Scientist: The target is an ImmA/IrrE family metallo-endopeptidase from Janibacter.

Target sequence: MQHPYHPWRALRALAGWTLHWHDLGDPDVLGRTDYDRRTVTLSPGMTQAQRRSTIAHEVAHVERGPVPGHLQAREEEAADATAAERLITGAALIEAARWARSIHELADELWVDEDTVECRLRNLTPDELTQLMEVWRDDARAHGH

Starting binder: MSEERKKRLEEMRKNAIEIAEPVDPRLALQIKVATYRIGDEKEEKTIKEVKEAIEEARNMGDEERKEKARELLEEIMKEVQ

The predicted pose of the binder on its target:
């Protein structure tokens, strides 16, 4: 299994939720969760990496439920973090980091959008931070690792 | 962390990445990740020191800038561990 988290399977498992496909009118908004109508809407023009990332984000919203308006910004951050952890395991991140030289290359290798990679990097465990710094250190590689 | 401090931290992060990226993209990634660990109020001294190092690096050639960016990364990592 190349991808331990399967966003489409998770989306299909949401009992009582309806999926819609239509343009959301904003190129920066690729998905939407409507708790009152119990609908998830997805933009039809996404790449596969964007689709996987967007679905995982909306699934996280559905599972976490609505929050009061003053907590919504914090809730978006939490949904992003949840989706990023599901899509990018620590092991996969460390492996991709061995050769990737940019956020773009990490996103391509991990089959997610760049924002998801950025979010994952903001939410590293202490052990993951240490491993990434070792992988990216030129001197460690130069000494015959 | 205050809104002003958040803006200073983000500006600092952007500037630190910009001095490193042209000379070593992997080092720029390390700096990006390290600056995500700079905390809130108790790390204000670190933000000031990093800004000073960035200004010094802007006046350096490529080889000196790479070494300065590496030193910057190591100082940030000491503060965030």
């Amino acid at each position: 299994m190349q991808h331990p988290y399967h966003p489409w399977r998770a989306l299909r498992a949401l009992a009582g939720w309806t999926l819609h496909w239509h343009d959301l009118g904003d190129p920066d908004v690729l998905g939407r969760t409507d708790y009152d109508r119990r609908t998830v809407t997805l933009s039809p023009g996404m790449t596969q990496a964007q689709r996987r990332s967007t679905i995982a984000h909306e699934v996280a919203h559905v599972e976490r439920g609505p929050v009061p308006g003053h907590l919504q910004a914090r809730e978006e951050e939490a949904a992003d973090a949840t989706a990023a952890e599901r899509l990018i395991t620590g092991a996969a991140l460390i492996e991709a980091a061995r050769w990737a030289r940019s956020i773009h290359e990490l996103a391509d290798e991990l089959w997610v959008d760049e924002d998801t990679v950025e979010c994952r990097l903001r939410n590293l465990t202490p052990d993951e931070l240490t491993q990434l710094m070792e992988v990216w250190r030129d001197d460690a590689r130069a000494h015959g690792h | 962390m205050s809104e002003e401090r958040k803006k200073r931290l983000e500006e600092m992060r952007k500037n630190a990445i910009e001095i490193a990226e042209p000379v070593d993209p992997r080092l720029a990634l390390q700096i990006k990740v390290a600056t995500y660990r700079i905390g809130d109020e108790k790390e204000e001294k670190t933000i000031k020191e990093v800004k000073e190092a960035i200004e010094e690096a802007r006046n350096m050639g490529d080889e000196e800038r790479k070494e300065k960016a590496r030193e910057l990364l190591e100082e940030i990592m000491k503060e965030v561990q």

All structures and effects on binding are computed estimates, untested by experiment.

The first trial is M77F, in the binder's fourth helix, where methionine rests against the target's L129 and M133. Is it correct to say this outperforms the starting design?

Colleague: No, it is predicted to do far worse. Phenylalanine keeps M133 but loses L129, suggesting that a rigid ring fits this patch less well than a flexible chain.

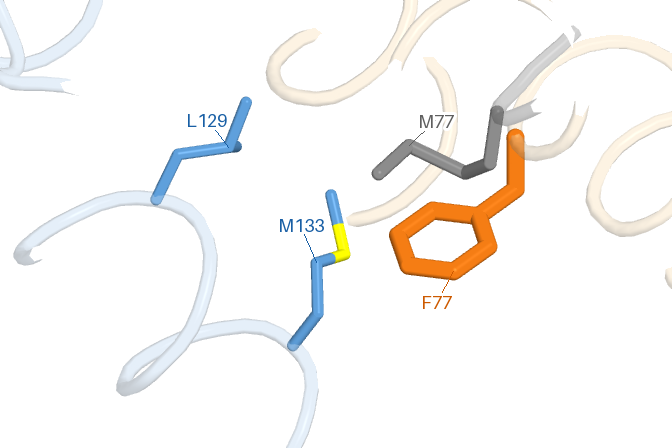
M77F beside target L129 and M133, with the old side chain gray, the new one orange and target residues blue. The close-ups each come from a single predicted structure, whose polar contacts are dashed; a bond that most other predictions lack is treated as absent in the text.

Scientist: Y36, in the binder's second helix, hydrogen-bonds to target E118 and packs against L121 and R122. Would Y36Q bind more weakly or more strongly?

Colleague: Much more weakly, the prediction says. Glutamine only grazes the target, the E118 bond disappears and the binder shifts. It probably lacks tyrosine's reach and flat packing surface.

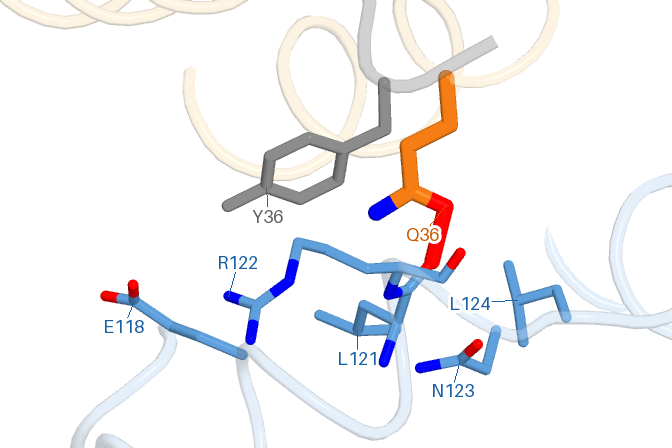
Y36Q with target E118, L121 and R122.

Scientist: With Y36R replacing that same tyrosine, is binding preserved, improved or reduced?

Colleague: Sharply reduced, as modeled. Arginine could in principle pair with target E118, but it lies against R122 and L129 instead, and the binder moves. Length and positive charge apparently cannot replace tyrosine's geometry.

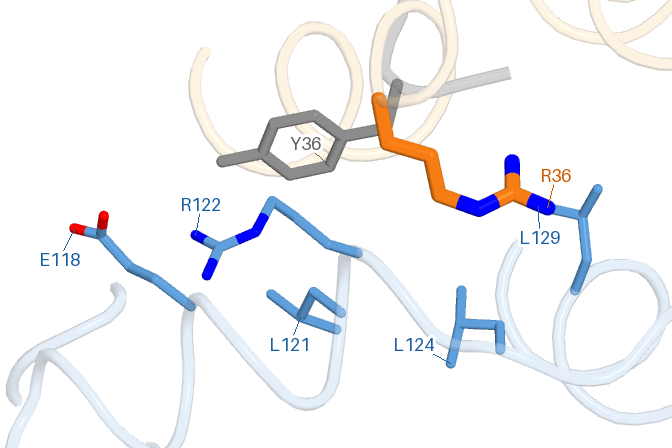
Y36R with target E118, R122 and L129.

Scientist: Binder L29, also in the second helix, touches target R101, S102, I103 and W136. Would L29I be worth keeping?

Colleague: Not especially; predicted binding barely changes, so leucine stays. Isoleucine retains all those partners except R101, so a similar hydrophobic side chain seems adequate.

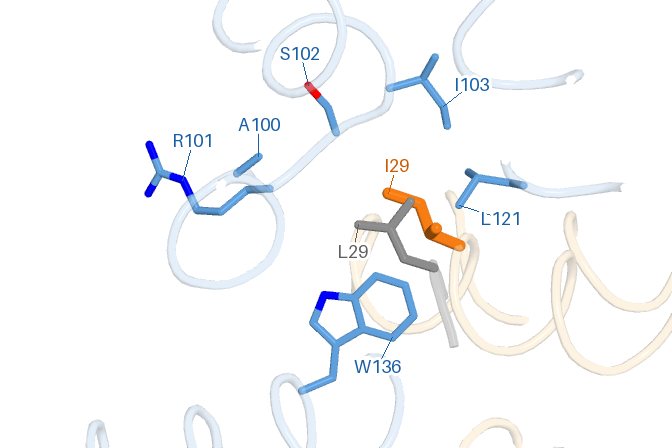
L29I with target R101, S102, I103 and W136.

Scientist: Next door, binder Q30 lies against target M133 and W136. Is Q30K a stronger binder?

Colleague: No, it is predicted to be weaker. Lysine keeps only W136, and the binder shifts. A positive charge may sit poorly near target R137.

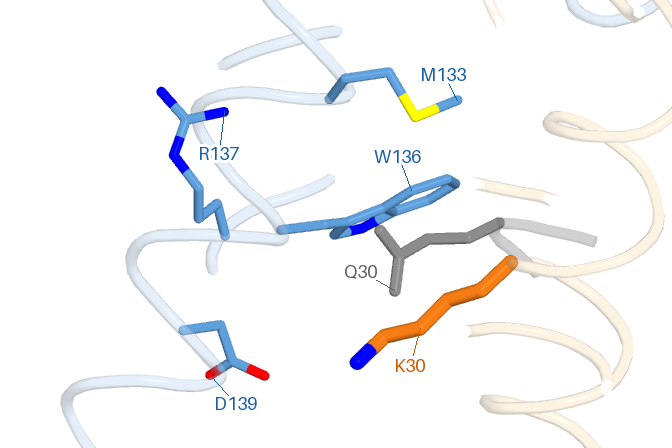
Q30K with target M133, W136 and R137.

Scientist: P25, in the binder's second helix, just brushes target R101. Is P25K favorable?

Colleague: Yes, the prediction is favorable, making this the best design so far. Lysine also only brushes R101, so the contacts don't explain the gain.

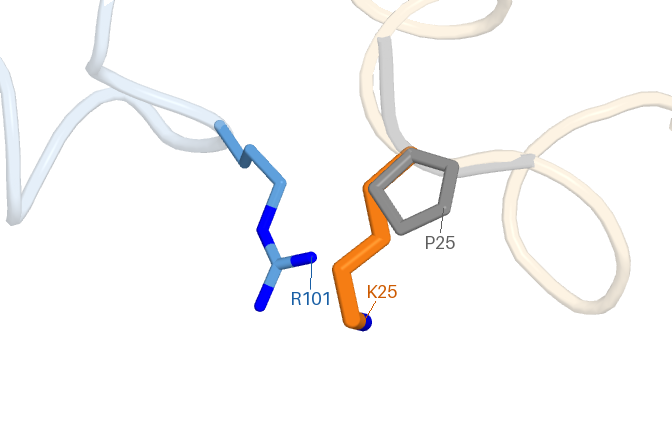
P25K near target R101.

Scientist: Binder R26, in the same helix, hydrogen-bonds to the backbone of target A97 and packs against R101 and W136. Does R26W outperform the best design so far?

Colleague: No, the predictions are on par, and arginine stays. Tryptophan gives up the hydrogen bond but spreads across target R101, W136, D139 and A140. The extra packing may simply offset the loss.

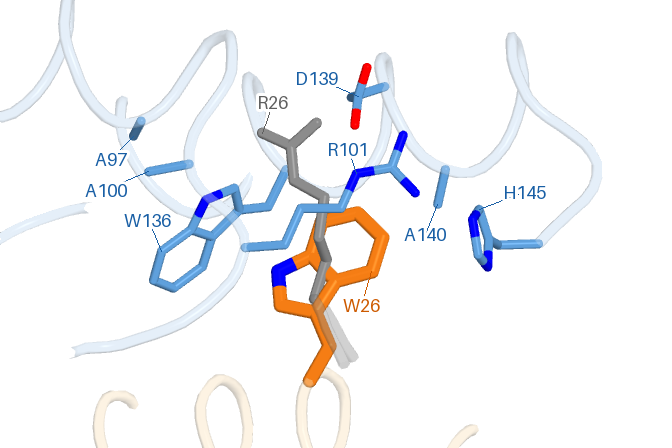
R26W with target A97, R101, W136, D139 and A140.

Scientist: Binder Y36 now bonds to target E118 and leans on R122. Would Y36W be weaker or stronger?

Colleague: Far weaker, by prediction. Tryptophan packs against E118, L121 and R122 but makes no hydrogen bond to E118. Aromatic bulk seems insufficient without tyrosine's hydroxyl.

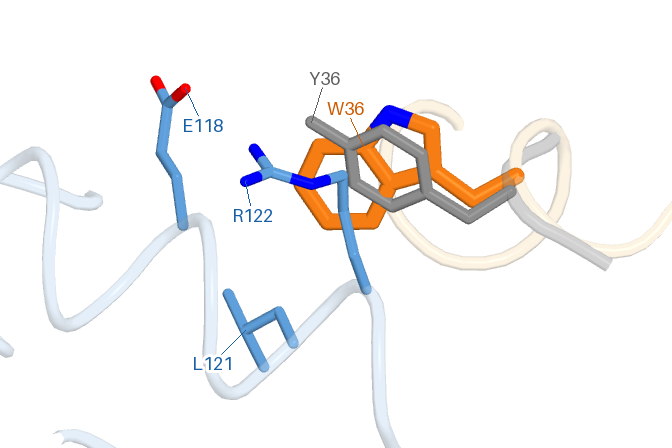
Y36W with target E118, L121 and R122.

Scientist: K48, in the binder's third helix, has no lasting contact with the target. What happens to binding with K48E?

Colleague: It drops steeply in the model. Glutamate makes no lasting contact either. Reversing the charge might disturb the binder's own electrostatics, but the interface offers no clear explanation.

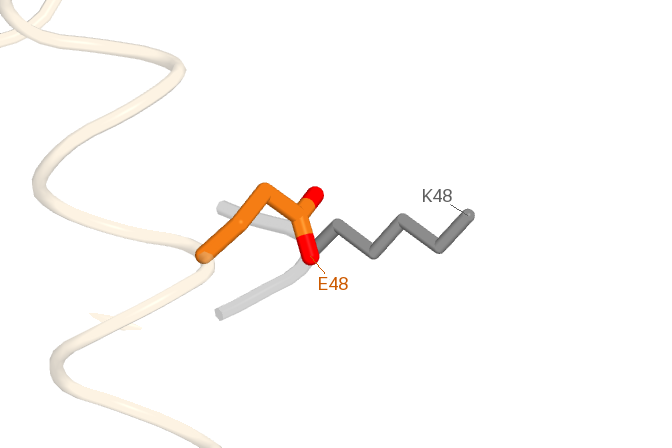
K48E, with no target residue close enough to draw.

Scientist: R37, in the binder's second helix, hydrogen-bonds to the backbone of target L124 and touches L129. Would R37H be worth adopting?

Colleague: Yes, predicted binding improves, and it joins P25K in the best design so far. Histidine bonds to the backbone of target L121 and nestles against R122, L124 and L129. Its compact polar ring probably suits this recess, supplying packing and a hydrogen bond together.

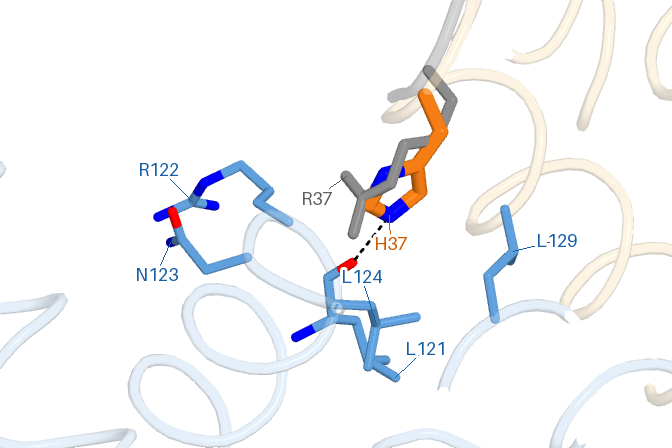
R37H with target L121, R122, L124 and L129.

Scientist: The next trial pairs R26W with R70I. Binder R26 now bonds to target A100's backbone, forms a salt bridge with D139 and packs against W136 and the like-charged R101. R70, in the binder's fourth helix, has no steady contact. Is this a stronger binder?

Colleague: Yes, stronger by prediction, and both substitutions are carried forward. Tryptophan covers target R101, W136, D139, A140 and H145, removing the close pairing of positive charges. Isoleucine grazes target R137, which gains a hydrogen bond from binder Q30. R26W alone was neutral before R37H arrived, so neither substitution can take sole credit.

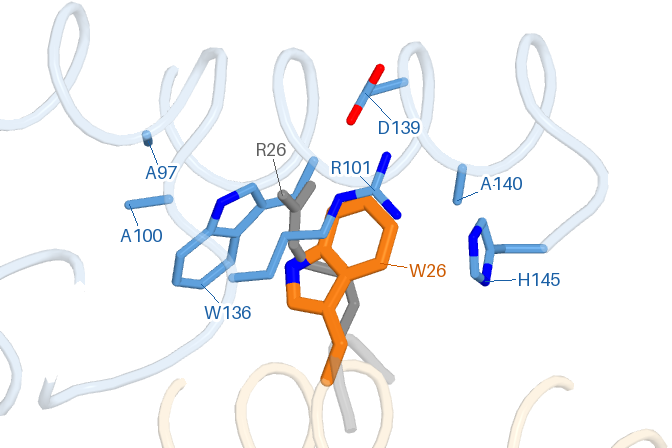
R26W with target R101, W136, D139, A140 and H145.

Scientist: Binder K32, in the second helix, forms a salt bridge with target E118, which Y36 also bonds to while touching R122. Is K32F with Y36V favorable?

Colleague: No, the prediction is unfavorable. Phenylalanine packs on target R122, valine scarcely reaches it, and the binder shifts. Binder R13 picks up a salt bridge to E118, but this apparently cannot replace the original polar contacts.

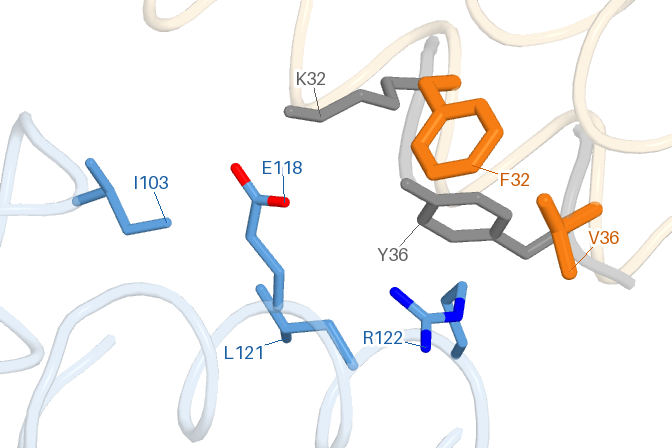
K32F and Y36V with target E118 and R122.

Scientist: Binder H37 bonds to target L121's backbone and contacts R122, N123, L124 and L129. Would H37V outperform the best design so far?

Colleague: No, it is expected to fall far short. Valine keeps only L129, and the binder repositions. Unlike arginine or histidine, its side chain cannot hydrogen-bond to the target's backbone, which likely matters here.

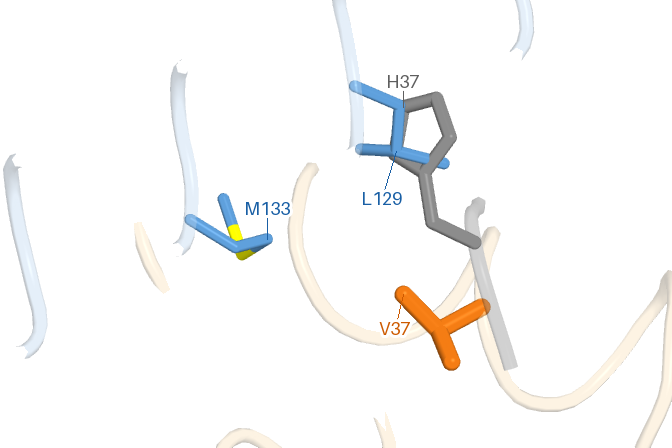
H37V with target L129 and M133, the old binder laid onto the new pose.

Scientist: Binder Q30 packs against target M133 and W136 and bonds to R137, while V80, in the binder's tail, touches L129. Would Q30E with V80F be weaker or stronger?

Colleague: Much weaker, according to the model. Glutamate forms a salt bridge with target R137 but leaves M133, and phenylalanine touches L129 and M133. Meanwhile binder Y36 loses its bond to E118. That loss may outweigh the additions, though the substitutions' effects can't be separated.

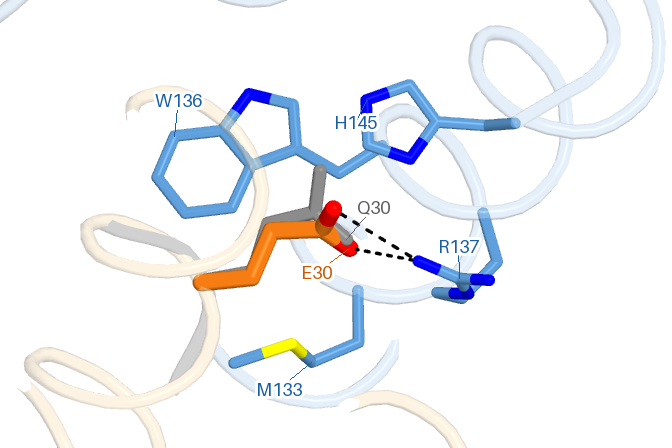
Q30E with target M133, W136 and R137.

Scientist: K32A replaces the binder lysine that pairs with target E118. Is binding preserved, improved or reduced?

Colleague: Greatly reduced, in the prediction. Alanine makes no steady contact, and binder W26 loses target D139 and A140. The salt bridge probably helps hold the helix in place.

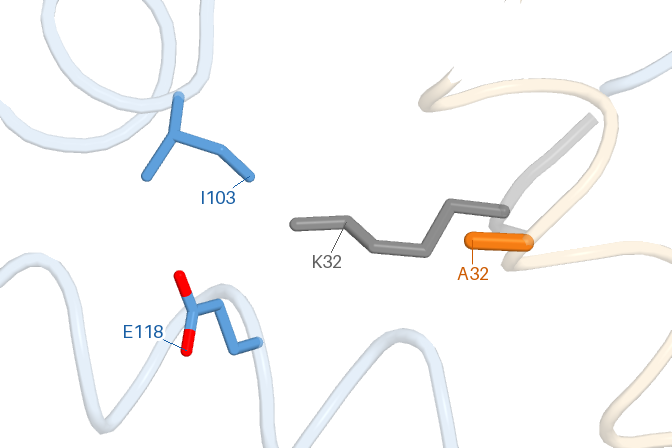
K32A with target I103 and E118.

Scientist: Would Y36L be worth keeping, in place of the tyrosine that bonds to target E118 and packs on R122?

Colleague: No, predicted binding declines sharply. Leucine still packs on R122 but cannot bond to E118, again suggesting that packing alone is not enough.

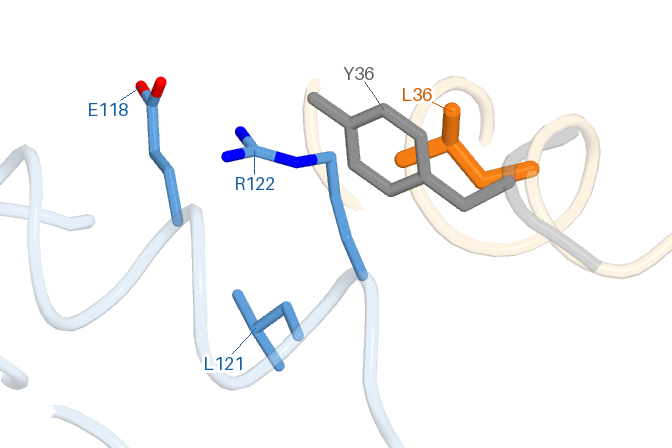
Y36L with target E118, L121 and R122.

Scientist: Y36S swaps that tyrosine for a smaller residue with a hydroxyl. Is it a stronger binder?

Colleague: No, it is modeled as far weaker. Serine has no lasting target contact, and the binder shifts. The hydroxyl presumably needs tyrosine's ring to carry it out to E118.

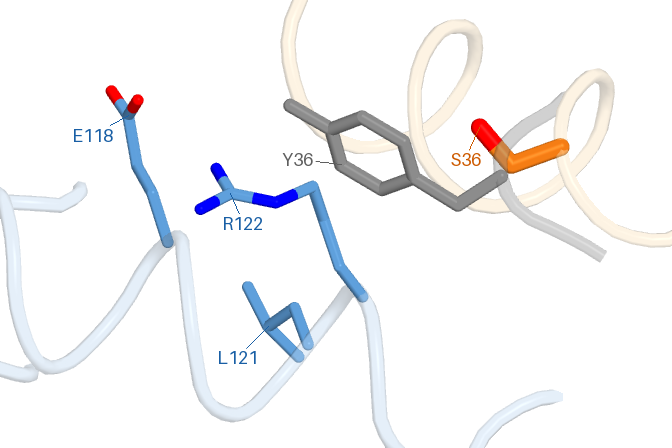
Y36S with target E118, L121 and R122.

Scientist: Binder W26 spans target R101, W136, D139, A140 and H145, and V33, in the same helix, packs against L121 and M133. Is W26Y with V33S favorable?

Colleague: No, it is predicted to be unfavorable. The binder shifts, with tyrosine lying against target A100, R101 and S102 and hydrogen-bonding to W136. Serine touches W136 instead of L121 and M133. Lost hydrophobic coverage is a plausible cause, but either substitution could be responsible.

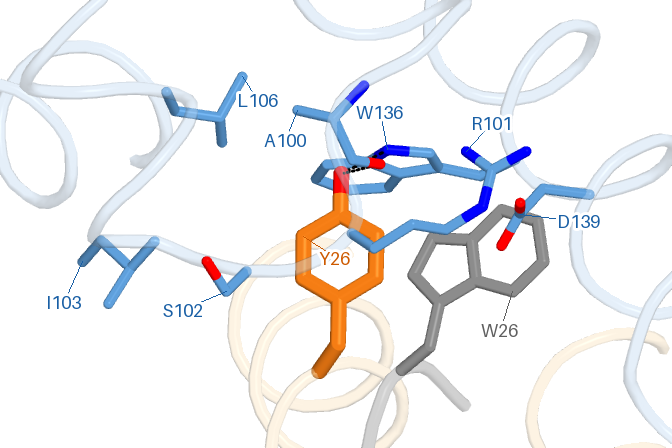
W26Y with target A100, R101, S102 and W136.

Scientist: Which design is best overall?

Colleague: The one carrying P25K, R26W, R37H and R70I. It is predicted to bind far better than the start, with a confidently modeled interface.

Its sequence: MSEERKKRLEEMRKNAIEIAEPVDKWLALQIKVATYHIGDEKEEKTIKEVKEAIEEARNMGDEERKEKAIELLEEIMKEVQ

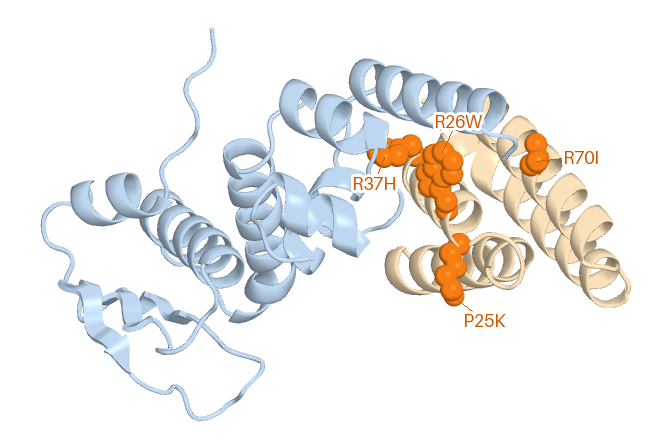
The final complex, with the target pale blue, the binder pale orange and the changed side chains as orange spheres.

Scientist: What does this target want from a binder?

Colleague: The predictions favor an interface carried by the binder's second helix. Target E118 wants a positive partner at binder position 32 and tyrosine's long-reaching hydroxyl at 36. At 37, histidine is favored, bonding to the target's backbone while packing around L124.

Toward target W136, leucine or isoleucine serves at binder position 29, beside neutral glutamine at 30. The best design also has valine at 33 against target L121 and M133, and tryptophan at 26 together with isoleucine at 70, though their separate contributions are uncertain. From the fourth helix, flexible M77 covers target L129 and M133. Lysine at 25 is favored for reasons the contacts don't reveal.

The predictions argue against replacing binder Y36, removing the K32 salt bridge, or placing valine at 37, lysine at 30, phenylalanine at 77 or glutamate at 48. Added packing or a new salt bridge is no guarantee of a gain, especially when a bond to target E118 is lost.